# Mutating a nanobody against a BDI-0842-like protein

The target is a BDI-0842-like domain-containing protein from Bacteroidales, possibly just one domain of it: MKKILLIILAISLFGCGGNKPSQEQKDKADRYVQSLVDADIGIYKGELTDANFLILAVDAYSGANFDAYARTYLEEAQGKGLEIKGVYIVDIKNCQFGDGWVSGDRIGKAFK

The starting binder is a 121-residue nanobody, numbered sequentially along its chain: EVQLVESGGGLVQAGGFLRLSCELRGSTFGAFTVAWFRQAPGKEREFVAGMILNAKYAEFVKGRFTISRDNAKSTVYLQMSSLKPEDTAIYFCARQDTPTFSKDPSAYDYWGRGTQVTVSS

The predicted pose of the binder on its target:
């Protein structure tokens, strides 16, 4: 767990698109997501996907458009050093989370 | 430039209801906090309700008010019910450009001019 992972991360930084996030990026994303959950601002869960999207779960209400929220969190996440392609918002009532993936309709989006 | 425009205030009888609106102009909604404060004559502004993605309320609200957002209309609402004479005040909406929550008026960067609510007995 070892210097080999660091070498793979360096190769990914030279624009080999589609690479999974490094363990360092996953850990950074987990800390960021935990800070959002701890702030009690209406974000309940999140995952950095294998495709380098940060997906955040909220308790959605009818008629909501979450694109502006996704934009704000994208900018904040990038400012904290997350190397993500974008943020999606999902409804906590209609999603499933796994290691490196999230199912459910995307109800908000913002891209790099 | 961000502008906040309140409306919906007025005179109501005790036990009545009002819906206040706060239109945000010159900005996009995001992770920032929007809150309602109120100020009675001779008193400091006090927190009423706040919202980012969830809602938080002052203890005196006791379930009588509901804050909500309509991002498509760039508007935040305060639905007030079971109004009491003690709720008589100027109501202000305010915005804080951080993804955090505060009940302290000094944390808020933008303020509306306020809308008067008067509850008669």
């Amino acid at each position: 767990m070892k210097k080999i992972l660091l070498i793979i991360l360096a190769i990914s930084l030279f624009g080999c698109g589609g690479n999974k996030p490094s363990q360092e990026q996953k850990d950074k994303a987990d800390r960021y997501v935990q800070s959002l959950v701890d702030a009690d601002i209406g974000i309940y869960k999140g995952e950095l996907t294998d495709a380098n999207f940060l997906i955040l779960a909220v308790d959605a209400y009818s008629g909501a458009n979450f694109d502006a929220y996704a934009r704000t969190y994208l900018e904040e996440a990038q400012g904290k050093g997350l190397e993500i392609k974008g943020v999606y918002i999902v409804d906590i009532k209609n999603c499933q989370f796994g290691d490196g993936w999230v199912s459910g309709d995307r109800i908000g989006k913002a891209f790099k | 430039e961000v502008q906040l425009v309140e409306s919906g205030g007025g005179l109501v009888q005790a036990g009545g209801f009002l819906r206040l609106s706060c239109e945000l102009r010159g900005s996009t909604f995001g992770a920032f906090t929007v809150a309602w404060f109120r100020q009675a004559p001779g008193k400091e502004r006090e927190f009423v309700a706040g919202m980012i993605l969830n809602a938080k309320y002052a203890e005196f609200v006791k379930g009588r008010f509901t804050i909500s957002r309509d991002n498509a209309k760039s508007t935040v609402y305060l639905q007030m019910s079971s109004l009491k004479p003690e709720d008589t005040a100027i109501y202000f909406c305010a915005r804080q450009d951080t993804p955090t929550f505060s009940k302290d008026p000094s944390a808020y960067d933008y303020w509306g001019r306020g809308t008067q609510v008067t509850v008669s007995s």

The site on the target includes a loop, D40 to I43, and a helical stretch carrying Y69, T72, Y73 and the acidic E75 and E76. Initially, the binder's CDR2 lies against that loop, while the backbone of its A31, in CDR1, hydrogen-bonds to target T72.

All structures and binding outcomes here are computed, not measured. Each round mutates the best design so far, called the reference.

## Round 1: G30R and T100R

G30, in CDR1, only grazes target A68 and T72, and T100, in CDR3, has no steady contact. Against the starting design, the double mutant wins on predicted affinity and becomes the reference.

R30 forms a salt bridge with target E75, while R100 forms one with target E76 and packs against I41. Binder A31 adds a backbone hydrogen bond to target A68. Matching the helix's negative charge probably helps, though neither arginine is tested alone.

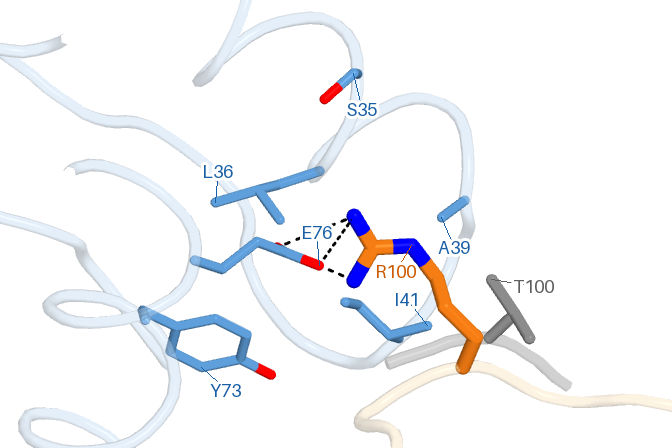
T100R near target S35, I41 and E76, with the old side chain gray, the new one orange and target residues blue. Dashes in these pictures mark polar contacts in a single prediction; the discussion ignores those that don't recur across predictions.

## Round 2: K103Y

K103, in CDR3, makes no lasting contact with the target. The prediction flags K103Y as leaving affinity about the same, so the reference stays.

Tyrosine finds no partner either, and the contacts that shift elsewhere bring no apparent net benefit.

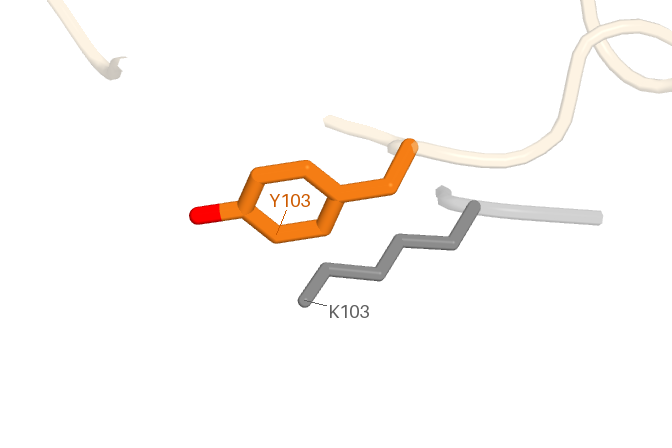
K103Y, with no target residue close enough to draw.

## Round 3: R30L

R30 supplies the salt bridge to target E75. Computationally, the binder carrying R30L binds less well than the reference and is set aside.

Leucine rests against target N65 and makes a backbone hydrogen bond to Y69, but binder A31 loses its hydrogen bonds to target A68 and T72. The new contacts apparently cannot replace these and the charge pair.

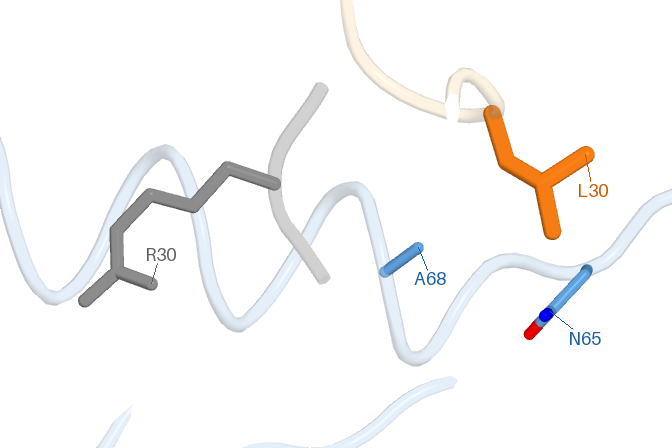
R30L near target N65 and A68, with the old binder laid onto the new pose.

## Round 4: F29W, A31S, I52L and R100I

F29 brushes target A68 and R71, A31 lies against target Y69 and T72, I52 touches target I41 and Y69, and R100 pairs with target E76. Introduced together, these mutations are a large setback for predicted binding.

The variant cannot be placed reliably on the target. Losing the R100 salt bridge may contribute, but no single mutation can be blamed.

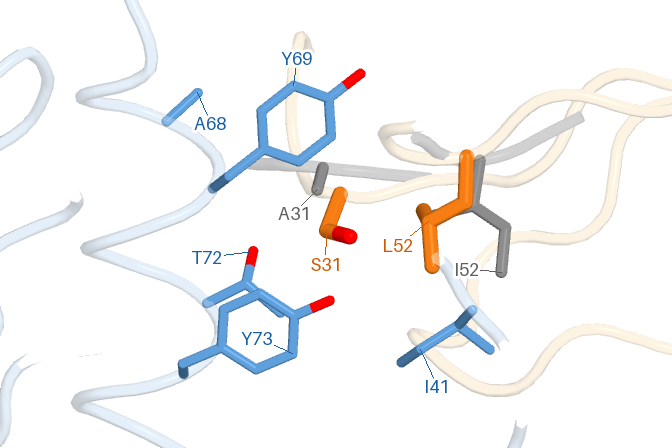
A31S and I52L near target I41, A68, Y69 and T72.

## Round 5: R30Q, L53R, P99L and R100I

Both arginines pair with target glutamates, L53 nestles among target G42, V58, F66 and Y69, and P99 rests on target T72 and Y73. Evaluated computationally, this combination hurts binding badly.

No dependable pose emerges. Plausibly, the variant removes charge where the target is acidic and adds it where the target is hydrophobic.

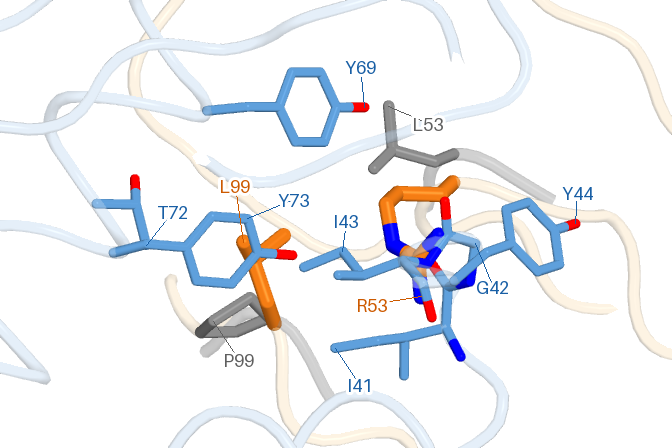
L53R and P99L near target I43, Y69 and Y73, with the variant laid onto the reference pose.

## Round 6: R30D

The reference is still the round 1 design, and this mutation reverses the charge facing target E75. Against that reference, R30D loses on predicted affinity.

Like leucine, aspartate contacts target N65 and Y69, and binder A31 again loses its hydrogen bonds to the helix. The resemblance suggests that losing arginine matters more than gaining a negative charge.

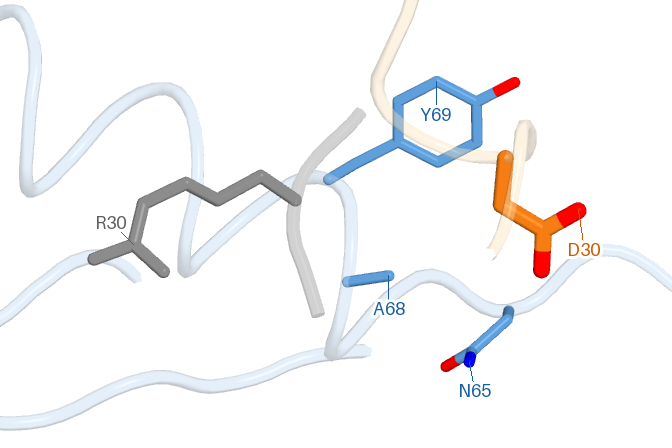
R30D near target N65, A68 and Y69, with the old binder laid onto the new pose.

## Round 7: I52K and F101W

I52 and F101 both lean on target I41, and I52 also contacts target Y69. The prediction flags this pair for a large affinity loss.

There is no trustworthy pose to inspect. Lysine may be costly to bury against hydrophobic neighbors, and tryptophan may be too bulky, but the effects cannot be separated.

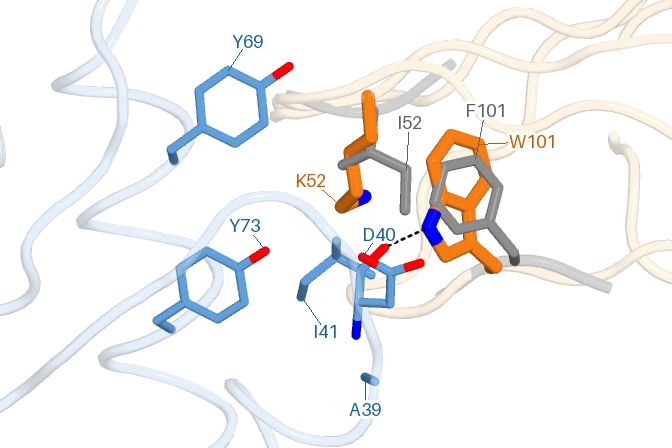
I52K and F101W near target D40, I41 and Y69.

## Round 8: F29Q, R30T, L53Y and R100G

F29 sits at the interface's edge, L53 occupies the hydrophobic patch, and the arginines reach target E75 and E76. Computationally, this variant binds far less well than the reference.

Its placement is uncertain. Threonine and glycine cannot form the salt bridges, which may explain the loss whether or not tyrosine fits.

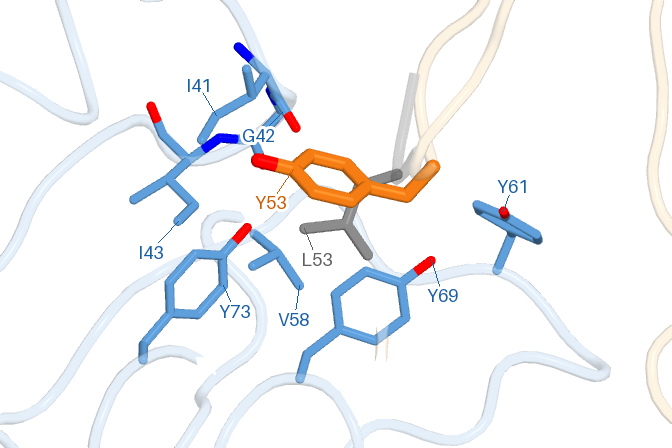
L53Y near target I43, V58 and Y69, with the variant laid onto the reference pose.

## Round 9: N54W

N54, in CDR2, hydrogen-bonds to target D40 and the backbone of G42, and lies against I41. Introduced alone, N54W is a large setback for predicted binding.

No convincing complex results. Tryptophan probably cannot fit so close to the target loop or reproduce the small amide's hydrogen bonding.

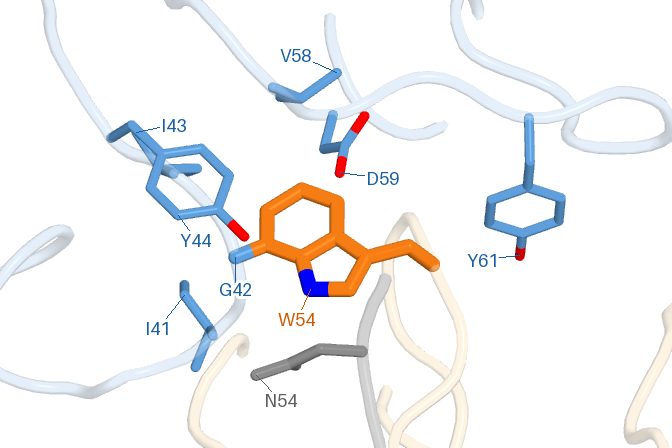
N54W near target I41, G42, I43 and Y61.

## Round 10: F101N

F101, in CDR3, rests against target I41. Evaluated computationally, F101N hurts binding, so phenylalanine stays.

Asparagine trades that packing for a hydrogen bond to the backbone of target D40. The bond may not repay the cost of drawing a polar group out of water beside an isoleucine.

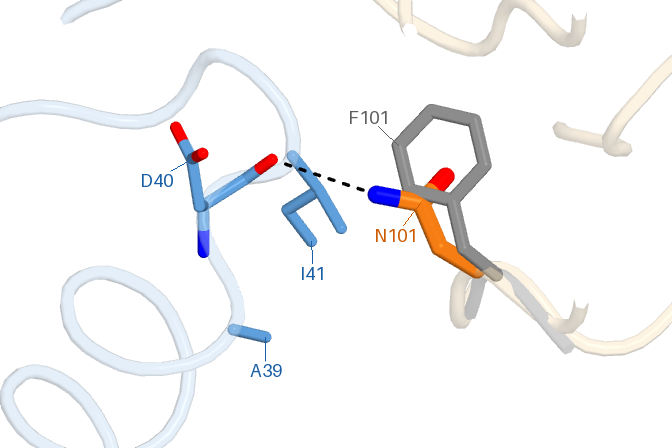
F101N near target A39, D40 and I41.

## Round 11: F29D, I52L, D104A and D109P

F29 skims target A68 and R71, I52 contacts target I41 and Y69, and the CDR3 aspartates have no steady partners. Against the reference, this variant wins on predicted affinity, and all four mutations carry forward.

D29 remains peripheral, while L52 keeps the packing on target I41 and the backbone hydrogen bond to Y69. Binder K56 and P99 gain hydrogen bonds to target D40 and Y73, respectively. However, binder N54 loses its bond to the target's D40 side chain, F101 loses its packing, and R30 approaches the like-charged target R71. These mixed changes do not clearly explain the gain.

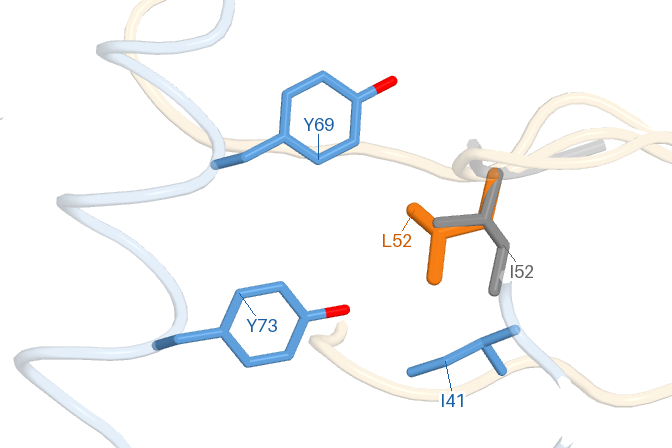
I52L near target I41, Y69 and Y73.

## Round 12: T28S, R30K, L52D and L53I

T28 grazes target A68, R30 pairs with target E75, and the leucines cover the hydrophobic patch around target I41 and Y69. The prediction flags a large affinity loss against the new reference.

The pose is unresolved. Aspartate against target I41 is a reasonable suspect, though the conservative swaps may also matter.

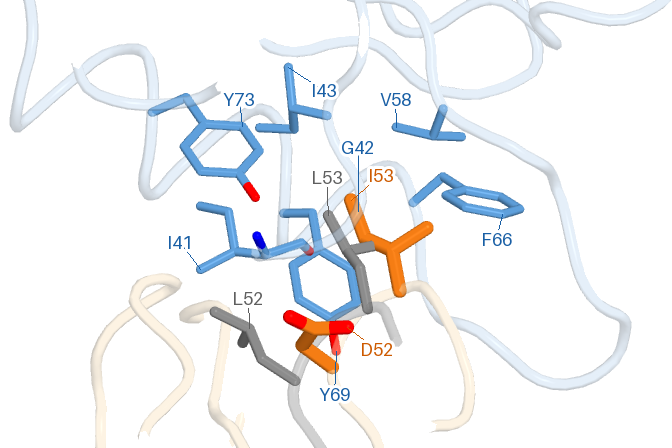
L53I and L52D near target I41, V58, F66 and Y69.

## Round 13: T98S

T98, in CDR3, has no stable contact with the target. Computationally, the binder carrying T98S binds better than the reference and replaces it.

Serine makes no steady contact either, but nearby R100 gains a hydrogen bond to the backbone of target S35. Removing a methyl group may let CDR3 settle differently.

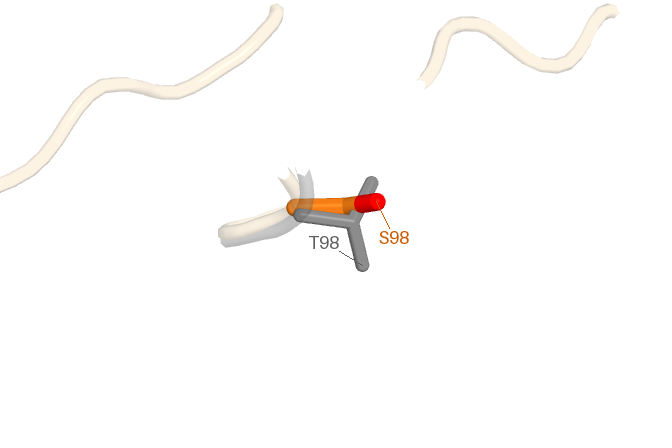
T98S, with no target residue close enough to draw.

## Round 14: D29E, M51I, L53I and F101I

D29 and F101 touch the target only lightly, M51 lies against target Y61, and L53 contacts target G42, I43, V58 and Y69. Introduced together, these mutations are a large setback for predicted binding.

I53 keeps those neighbors, I101 packs against target I41, and E29 stays peripheral. But I51 loses target Y61, and binder K56 loses its salt bridge to target D40. Those losses may outweigh the packing, though no mutation is isolated.

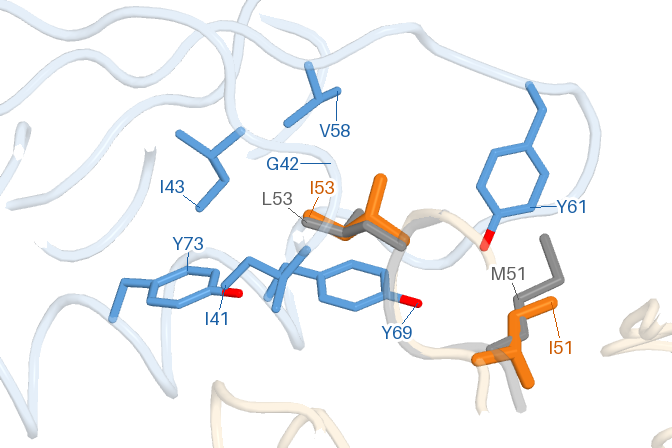
L53I and M51I near target I43, V58, Y61 and Y69.

## Round 15: D29E, L52Y, L53I and P99L

D29 is at the rim, the leucines cover the hydrophobic patch, and P99 sits against target T72, Y73 and E76. Evaluated computationally, this set hurts binding severely.

No reliable pose is found. Larger side chains at 52 and 99 may crowd the interface, but D29E and L53I, shared with round 14, are also suspects.

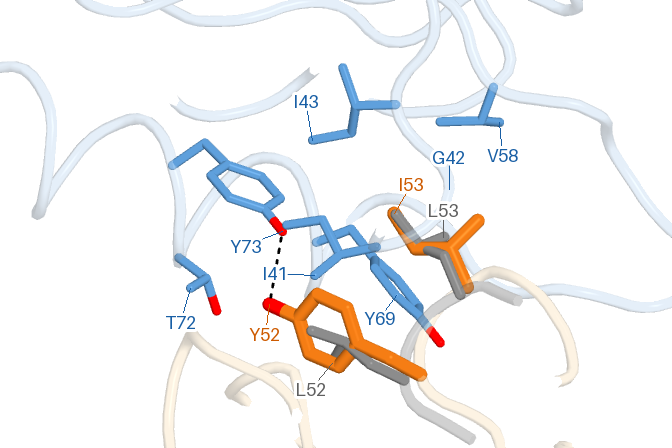
L53I and L52Y near target I41, V58, Y69 and Y73.

## Round 16: T28S, D29F, D97S and K103Y

T28 makes a backbone hydrogen bond to target N65, D29 brushes target A68 and R71, and D97 and K103 have no steady contacts. Against the reference, this variant loses heavily on predicted affinity.

None of the new residues holds on to the target. Binder R30 no longer packs against target R71, and A31 loses its backbone bond to target A68. This suggests that CDR1 shifts, though the responsible mutation is unclear.

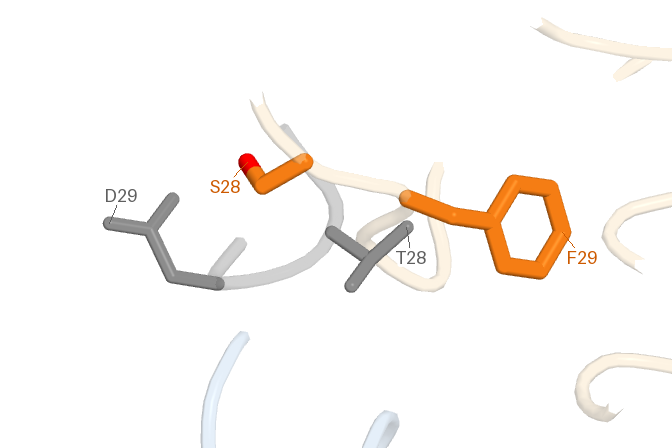
D29F and T28S, with the old binder laid onto the new pose and no target residue close enough to draw.

## The resulting design

The best design comes from round 13 and carries F29D, G30R, I52L, T98S, T100R, D104A and D109P. It is predicted to bind far better than the start, with a confidently modelled interface.

Its sequence is: EVQLVESGGGLVQAGGFLRLSCELRGSTDRAFTVAWFRQAPGKEREFVAGMLLNAKYAEFVKGRFTISRDNAKSTVYLQMSSLKPEDTAIYFCARQDSPRFSKAPSAYPYWGRGTQVTVSS

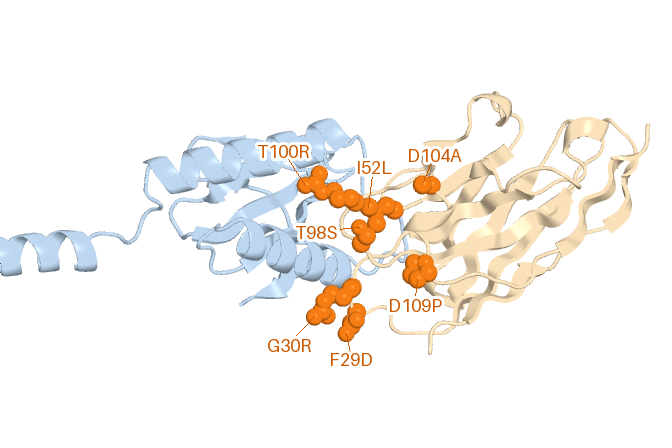
The final complex, with the target pale blue, the binder pale orange and side chains that differ from the start as orange spheres.

## What this target wants from a binder

Along the helix, the predictions favor arginines at binder positions 30 and 100, paired with target E75 and E76. The evidence is most direct for R30. Compact A31 and P99 lie against the same helix, and serine at 98 seems to help indirectly.

In CDR2, they favor hydrophobic side chains of moderate size: M51 on target Y61, L52 on target I41, and L53 among target I43, V58 and Y69. Beside these, small, polar N54 hydrogen-bonds to the target loop, and K56 pairs with target D40.

The predictions argue against leucine or aspartate at 30, tryptophan at 54 and asparagine at 101. Charged or aromatic residues at 52 and replacements of L53, P99 or R100 also look best avoided, although that evidence comes only from combined mutations.